The target is ribosomal protein S8 from Oomycota.

Target sequence: MIITDTLSNLFSKIKNGYLAKKSKITQQKSKQSINILNILVREGFIKSYKINSKNQLDIYLKYRKNKAVITEIKRLSKPGKRLYIKNKDLYKKKRGFYIISTSIGILTDLQAKKLNVGGELICKIF

Starting binder sequence: QEEEEHLLNKKNMDKFMELAEEMLGLEKFKKLMKKLQEEAYHIEEFASEEKRKKIIEEFIREEKEKEQ

A model of the two together, with the target as the first chain:
């Protein structure tokens, strides 16, 4: 339904787009998706995104030397098994890049450390 | 054209966050971040110094009006 995991749909579309070596994918627009995409563009995991004439998100994928810049997007917290991390645990060495849902919004693990917040682990990106 | 787009986008977002925290302090900065995510601001809204300042100045004005 509308509470179905919109972010899992976004992550699957991005992963499948990279596997198919597409330059662009299209996804239904949502506030959560835009907030995730802003992080992905800022960190260089995708090239860019735009809102098209049908009010959908056109997401431009990024390749470096004919390789996708993202090796893996792993969904962490799921319905039925939520995963949380405290701010202090963000300082432990971890492999990869994390996106976290916090009381002040969707942040990277680096931003969450700086702002002294923890939250729900949405995904891990390599 | 030979600069990578993600480096420019990262630079623009870093400038916005530094300016916003400096002008607002930590607690109002957190409030602004929450507001921007609830409104789903497009990354291009942070692309120039003028746009970044306008966002922060409008937030300051709105916060002053609420205190009256």
């Amino acid at each position: 339904m509308i509470i179905t995991d919109t972010l899992s749909n976004l992550f699957s579309k991005i992963k499948n787009g990279y596997l198919a070596k597409k330059s662009k994918i299209t996804q239904q627009k949502s506030k959560q998706s835009i907030n995730i995409l802003n992080i992905l563009v800022r960190e260089g995991f995708i090239k860019s995104y735009k809102i098209n004439s049908k009010n959908q998100l056109d997401i431009y994928l990024k390749y470096r030397k004919n390789k996708a810049v993202i090796t893996e997007i792993k969904r962490l917290s799921k319905p039925g098994k939520r995963l949380y991390i405290k701010n202090k645990d963000l300082y432990k060495k971890k492999r990869g890049f994390y996106i976290i849902s916090t009381s002040i919004g969707i942040l990277t693990d680096l931003q969450a450390k700086k702002l002294n917040v923890g939250g729900e682990l949405i995904c891990k990106i390599f | 054209q030979e600069e990578e787009e993600h480096l420019l986008n990262k630079k623009n977002m870093d400038k916005f966050m530094e300016l916003a925290e400096e002008m607002l302090g930590l607690e109002k900065f957190k409030k602004l971040m929450k507001k921007l995510q609830e409104e789903a601001y497009h990354i291009e809204e942070f692309a120039s110094e003028e746009k970044r300042k306008k966002i922060i100045e409008e937030f300051i004005r709105e916060e002053k009006e609420k205190e009256q």

Nothing here is measured in a lab: every structure and every outcome is computed.

The binder's M13, in helix 1, rests against target R42. Is M13→F a predicted upgrade over the starting design?

Prediction: Yes, and it becomes the working design. F13 still meets R42, where an aromatic ring may suit the arginine's flat, charged end. Binder E2 gains a salt bridge to target K47, and binder K10 reaches target E43.

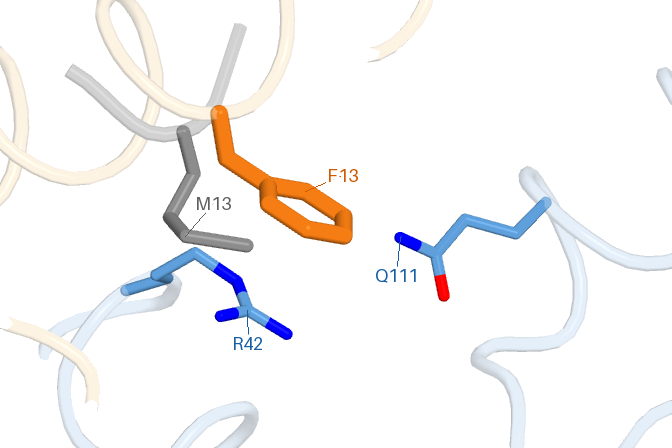
M13→F near target R42 and Q111, with the old side chain gray, the new one orange and target residues blue. Each close-up shows one of several predicted models, with close polar atoms joined by dashes; a bond that most other predictions lack is treated as absent in the text.

Binder E3, in helix 1, forms a salt bridge with target R64. Would E3→A make a stronger or weaker candidate in the model?

Prediction: Neither; it seems equivalent, so the working design stays. Alanine has no lasting target contact, which suggests the bridge is dispensable.

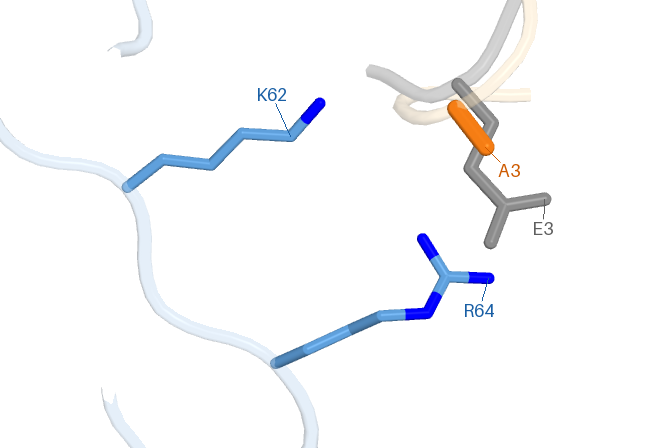
E3→A near target K62 and R64.

In helix 2, binder K30 touches target I104 and hydrogen-bonds to the target's L115 backbone, while loop residue A40 sits against target K31 and I34. Do K30→E and A40→S strengthen predicted binding?

Prediction: No, it gets much weaker. E30 keeps I104 but loses the hydrogen bond, which glutamate cannot donate, and S40 keeps only I34. Either substitution could be responsible.

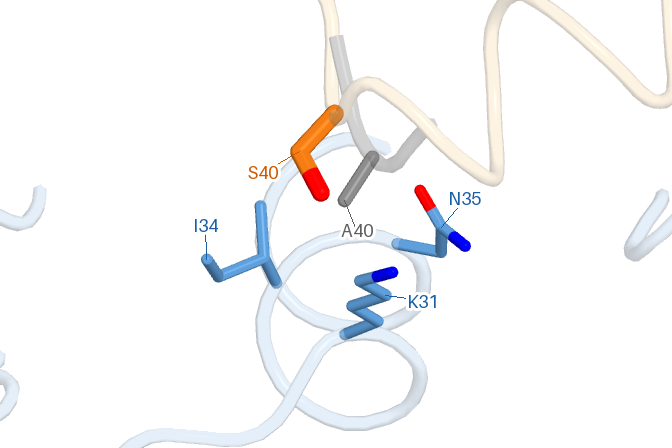
A40→S near target K31, I34 and N35.

Binder K53, in helix 4, has no consistent contact with the target. Is K53→L a predicted upgrade?

Prediction: No, it's a large downgrade. Leucine makes no steady contact either, yet the binder shifts, trading contacts at target K47, K62 and E43 for others at K29 and K114. The contacts don't explain why it moves.

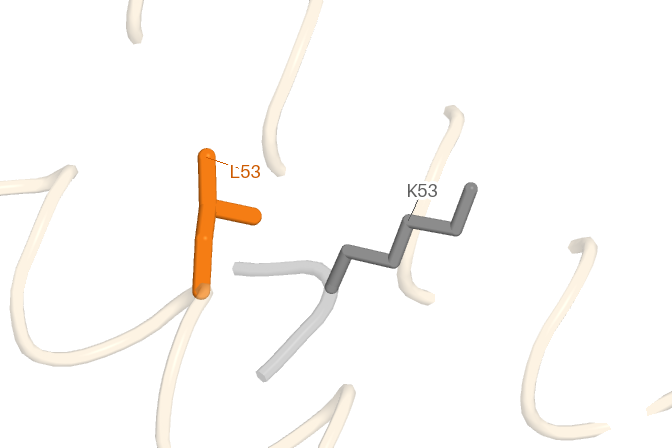
K53→L, with the old binder overlaid on the new pose.

Binder H6, in helix 1, lies against target R42, E43 and G44. Binder Q37, in helix 2, touches target N35, G105 and I106, with hydrogen bonds to N35 and the I106 backbone. Would H6→R with Q37→E be modelled as stronger or weaker?

Prediction: Much weaker, it seems. No reliable binding arrangement emerges. Glutamate lacks glutamine's hydrogen-bond donor, and arginine adds positive charge near target R42, so both are suspects.

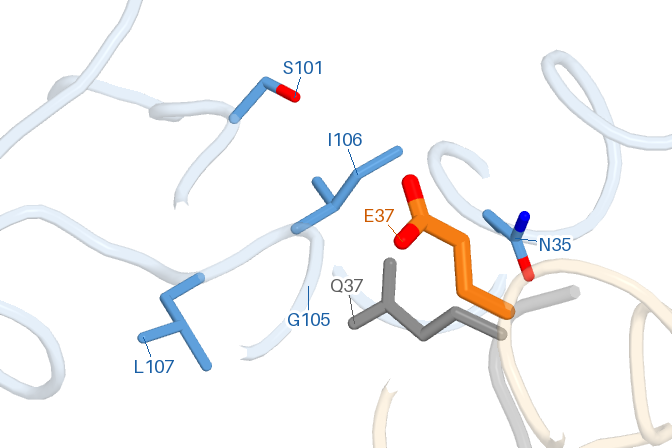
Q37→E near target N35, G105 and I106.

Binder E38, in helix 2, grazes target K31, and loop residue H42 leans on target Y49. Do E38→S and H42→D strengthen the predicted hold?

Prediction: No, it weakens sharply, and the binder's placement becomes uncertain. Losing the ring beside Y49 may matter, but the two effects cannot be separated.

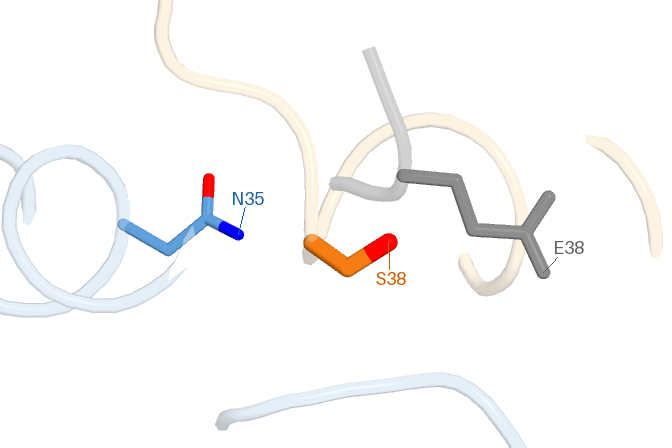
E38→S overlaid on the earlier pose, near target N35.

In the binder's loop, A40 touches target K31 and I34, and H42 touches target Y49. Is A40→N with H42→W a predicted upgrade?

Prediction: No, it's a steep downgrade. N40 adds hydrogen bonds to target N35 and the K31 backbone, while W42 reaches target I51 as well as Y49. These added contacts don't account for the decline; perhaps the larger side chains strain the loop.

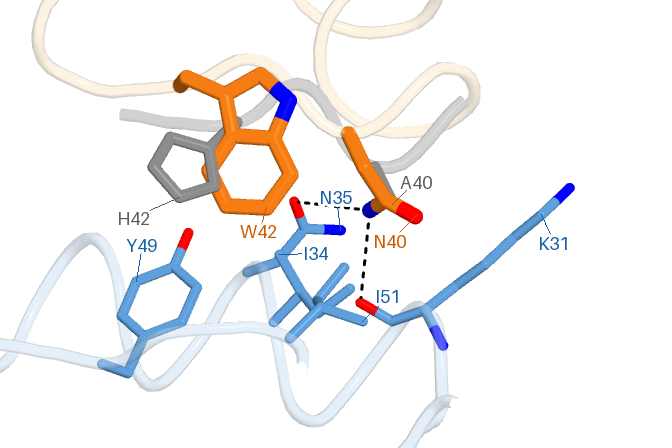
A40→N and H42→W near target K31, I34, N35, Y49 and I51.

Binder M33, in helix 2, brushes target I104 and L107, and loop residue Y41 hydrogen-bonds through its backbone to target N38. Would M33→K with Y41→F be stronger or weaker in the model?

Prediction: Far weaker, it seems, with no dependable docking. Phenylalanine retains the backbone groups, so a charged lysine beside two hydrophobic residues is the likelier, though unproven, cause.

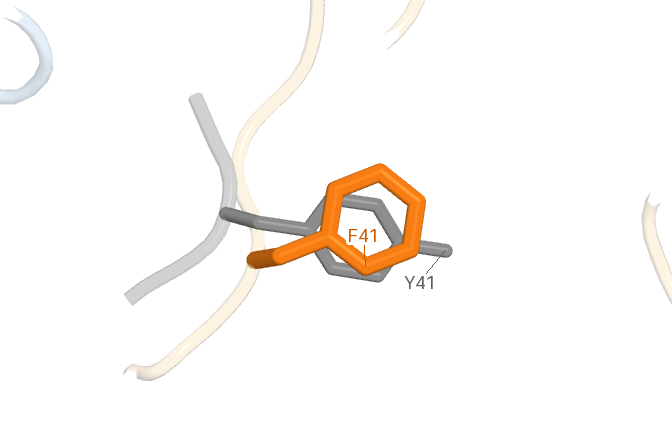
Y41→F overlaid on the earlier pose.

Binder M17, in helix 1, only skims target Q111, while A40 nestles against target K31 and I34. Do M17→L and A40→V strengthen predicted binding?

Prediction: No, it gets much weaker, and the model cannot place the binder with confidence. Branched valine may crowd alanine's site, though L17 could also contribute.

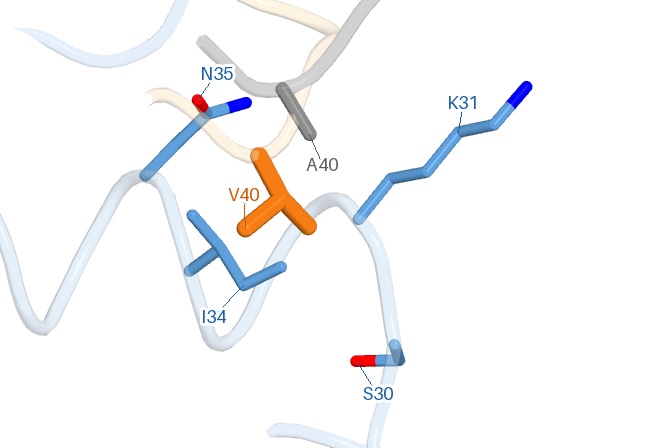
A40→V overlaid on the earlier pose, near target K31, I34 and N35.

Binder N9, in helix 1, touches target R42, and M33 lightly meets target I104 and L107. Is N9→Y with M33→F a predicted upgrade?

Prediction: Yes, and both enter the working design. Y9 covers target V41 as well as R42, and F33 settles against I104 and L107. Both rings plausibly bury more hydrophobic surface, though their shares of the gain are unknown.

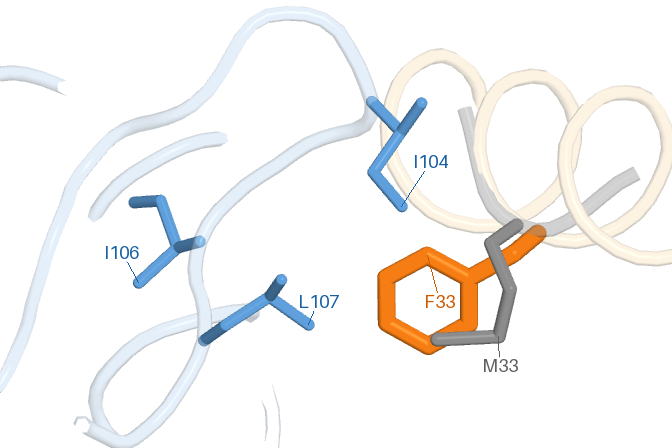
M33→F near target I104, I106 and L107.

Binder H6 contacts target R42, E43 and G44, and binder H42 contacts target Y49. Would H6→Y with H42→T be modelled as stronger or weaker?

Prediction: Weaker, it seems. Y6 moves to target V41, which binder Y9 loses, and binder K10 loses its salt bridge to target E43. T42 keeps Y49 and adds target I34. The rearrangement along helix 1 may be the cost.

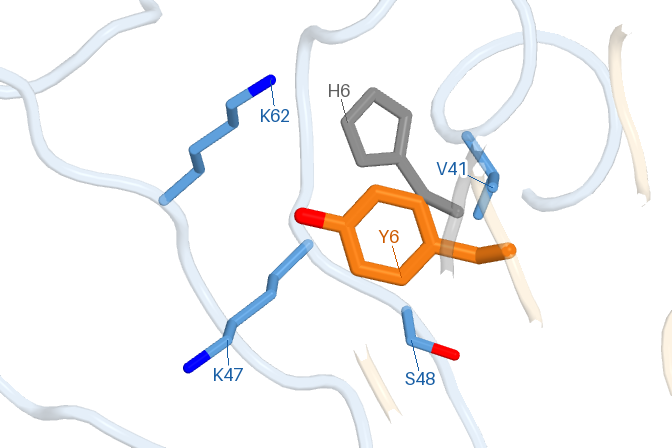
H6→Y near target V41, K47, S48 and K62, with the old binder overlaid on the new pose.

Binder A40 rests on target K31 and I34, while F46, in helix 3, has no lasting target contact. Do A40→G and F46→I strengthen the predicted hold?

Prediction: No, it gets weaker. G40 only grazes target K31, I34 and N35, and I46 stays out of contact. Losing alanine's methyl may loosen the loop, or I46 may alter the binder's own packing.

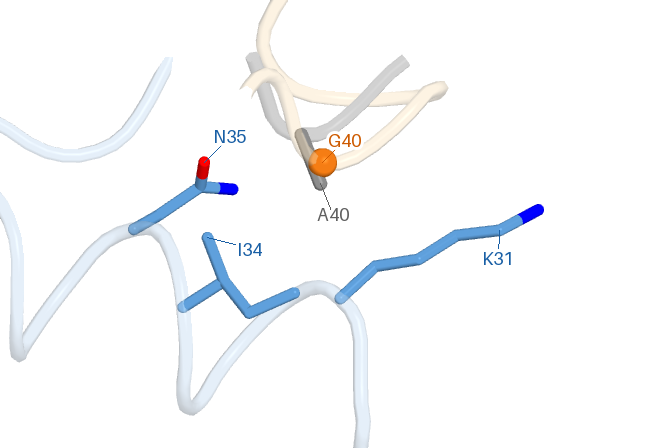
A40→G near target K31, I34 and N35.

Binder E3 pairs with target R64. Binder K10, also in helix 1, lies against target R42 and forms a salt bridge with target E43. Is E3→A with K10→E a predicted upgrade?

Prediction: No, it's a large downgrade. Both bridges vanish, and E10 hardly reaches R42. Since E3→A alone made little difference earlier, the likely cause is the negative charge placed near E43.

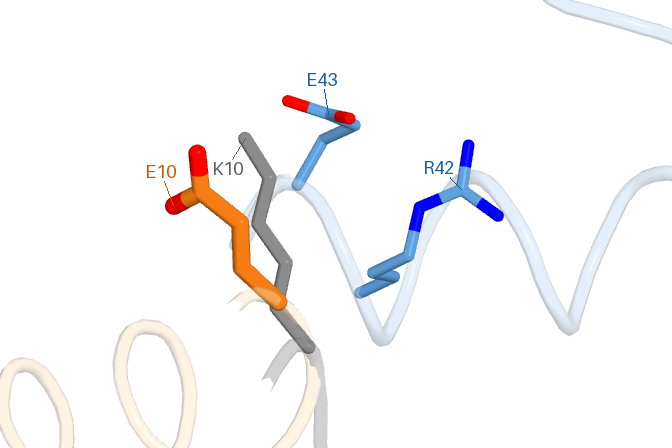
K10→E near target R42 and E43.

Binder E2, in helix 1, brushes target K62, and F29, in helix 2, sits on target L115. Would E2→Q with F29→L be stronger or weaker in the model?

Prediction: Neither; it seems equivalent, and is not kept. Q2 meets K62 more fully while the smaller L29 just skims L115. The effects may be minor or may cancel.

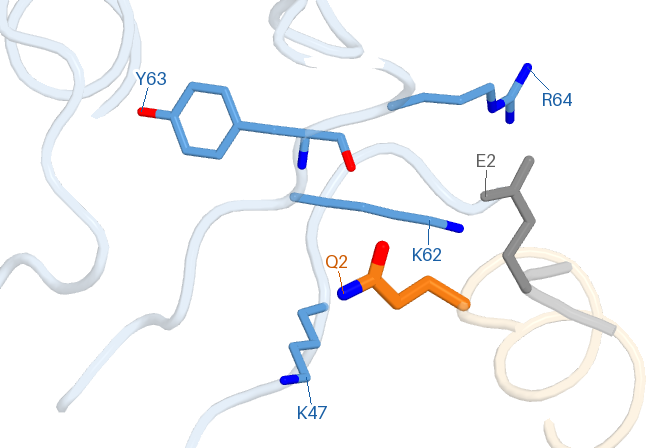
E2→Q near target K47, K62, Y63 and R64.

Binder M17 grazes target Q111, while Q37 touches target G105 and hydrogen-bonds to target N35 and the I106 backbone. Do M17→Q and Q37→K strengthen predicted binding?

Prediction: No, it falls steeply, leaving no trustworthy model of the complex. Lysine may fit poorly where a neutral amide sat, but losing methionine could also unsettle the binder.

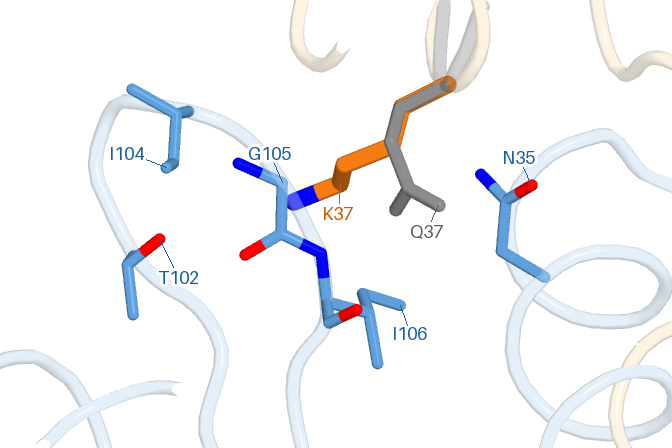
Q37→K overlaid on the earlier pose, near target N35, G105 and I106.

Binder Y9 covers target V41 and R42, and Q37 bridges target N35 and I106. Is Y9→N with Q37→N a predicted upgrade?

Prediction: No, it's a major downgrade. N37 preserves glutamine's contacts and adds a hydrogen bond to N35. N9 loses V41, and binder H6 and K10 slip off R42. Removing the ring may loosen helix 1, although the shorter N37 could share the blame.

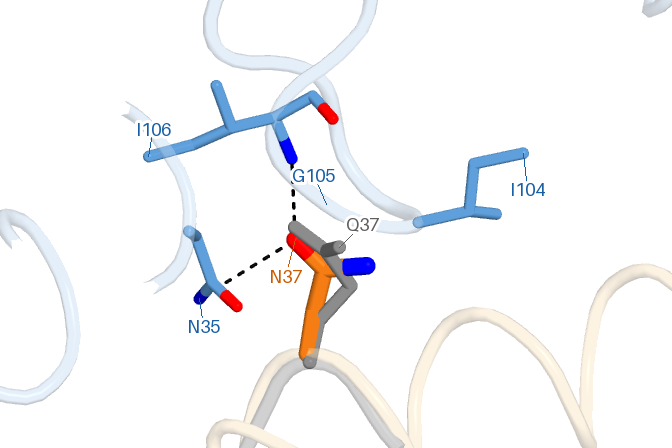
Q37→N near target N35, I104, G105 and I106.

Binder L36, in helix 2, has no steady target contact. Binder I43, in helix 3, touches target N38, V41 and R42, and its backbone hydrogen-bonds to target N38 and Y49. Would L36→I with I43→Y be modelled as stronger or weaker?

Prediction: Stronger, it seems, and both join the working design. Y43 lies against V41 and Y49 and keeps the N38 bond. Binder H6 and H42 gain hydrogen bonds to the backbones of target R42 and Y49, respectively, while Y9 leaves R42. The new ring probably helps, though I36, still out of contact, could act indirectly.

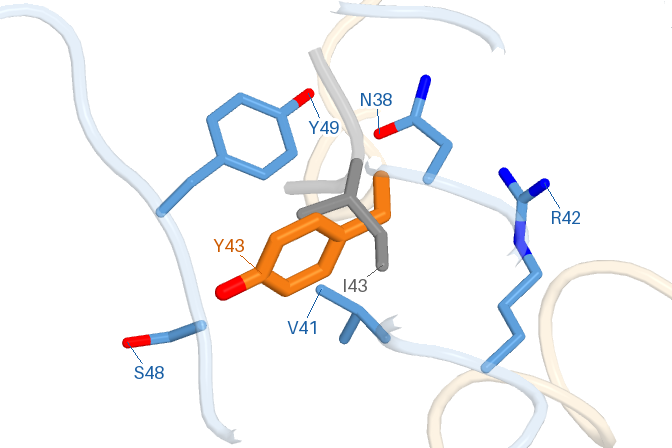
I43→Y near target N38, V41, R42, S48 and Y49.

Binder K10 touches target R42 and pairs with target E43, while K30 touches target I104 and bonds to the target's L115 backbone. Do K10→E and K30→I strengthen the predicted hold?

Prediction: No, it weakens greatly. E10 keeps only R42 and I30 only I104. Losing the salt bridge and the hydrogen bond plausibly explains this, in unknown proportions.

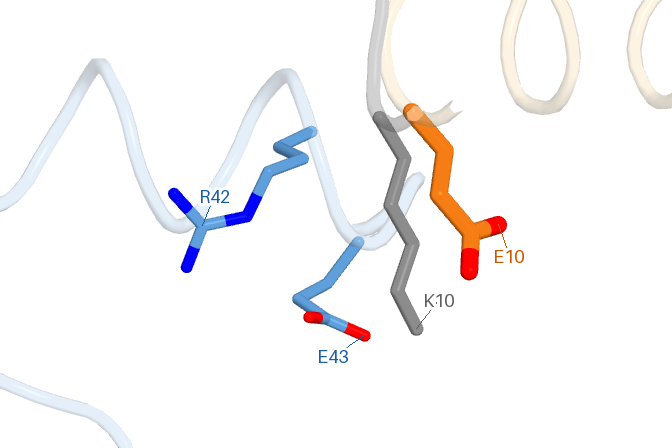
K10→E near target R42 and E43.

Binder Y9 rests on target V41, and K34, in helix 2, on target I104. Is Y9→F with K34→W a predicted upgrade?

Prediction: No, it's a large downgrade, with no convincing bound position. Tryptophan may be too bulky here, or tyrosine's hydroxyl may matter.

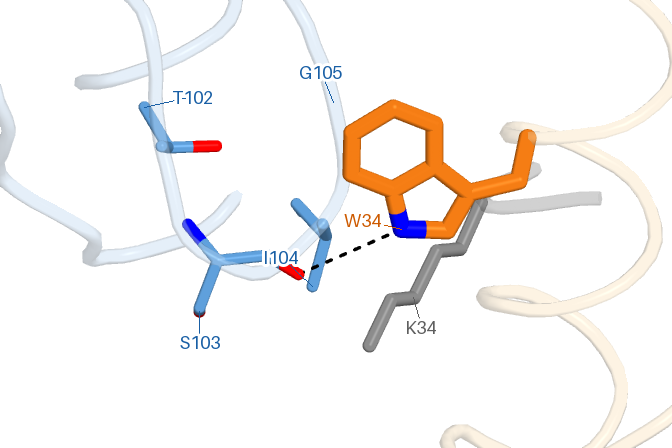
K34→W near target S103, I104 and G105.

The best design carries N9→Y, M13→F, M33→F, L36→I and I43→Y, and its confidently modelled interface is predicted to be far better than the starting one.

Final binder sequence: QEEEEHLLYKKNFDKFMELAEEMLGLEKFKKLFKKIQEEAYHYEEFASEEKRKKIIEEFIREEKEKEQ

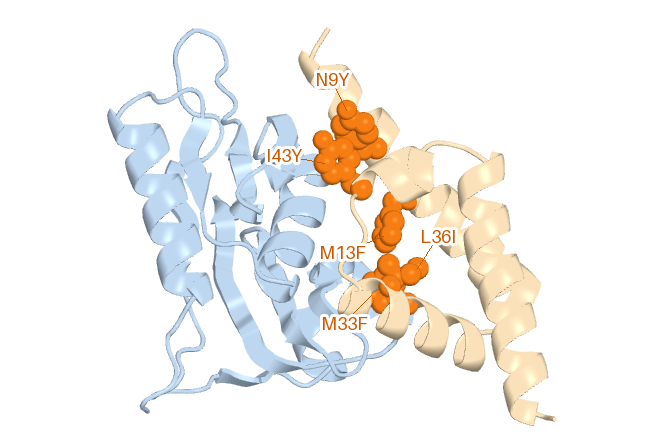
The final complex, with the target pale blue, the binder pale orange and substituted side chains as orange spheres.

For this target, the predictions favor aromatic binder residues at 9, 13 and 43, covering target V41, R42 and Y49, and at 33, covering target I104 and L107. They favor keeping binder K10 opposite target E43, K30 at the target's L115 backbone, and Q37 between target N35 and I106. Small A40 and the histidines at 6 and 42 also seem worth preserving, while binder E3 looks optional.

The predictions disfavor negative charge at binder position 10, charge at 33 or 37, and extra bulk at 34 or 40, though all of these come from paired substitutions. Extra contacts alone do not ensure better predicted binding, and even a residue away from the interface, such as binder K53, can be costly to replace.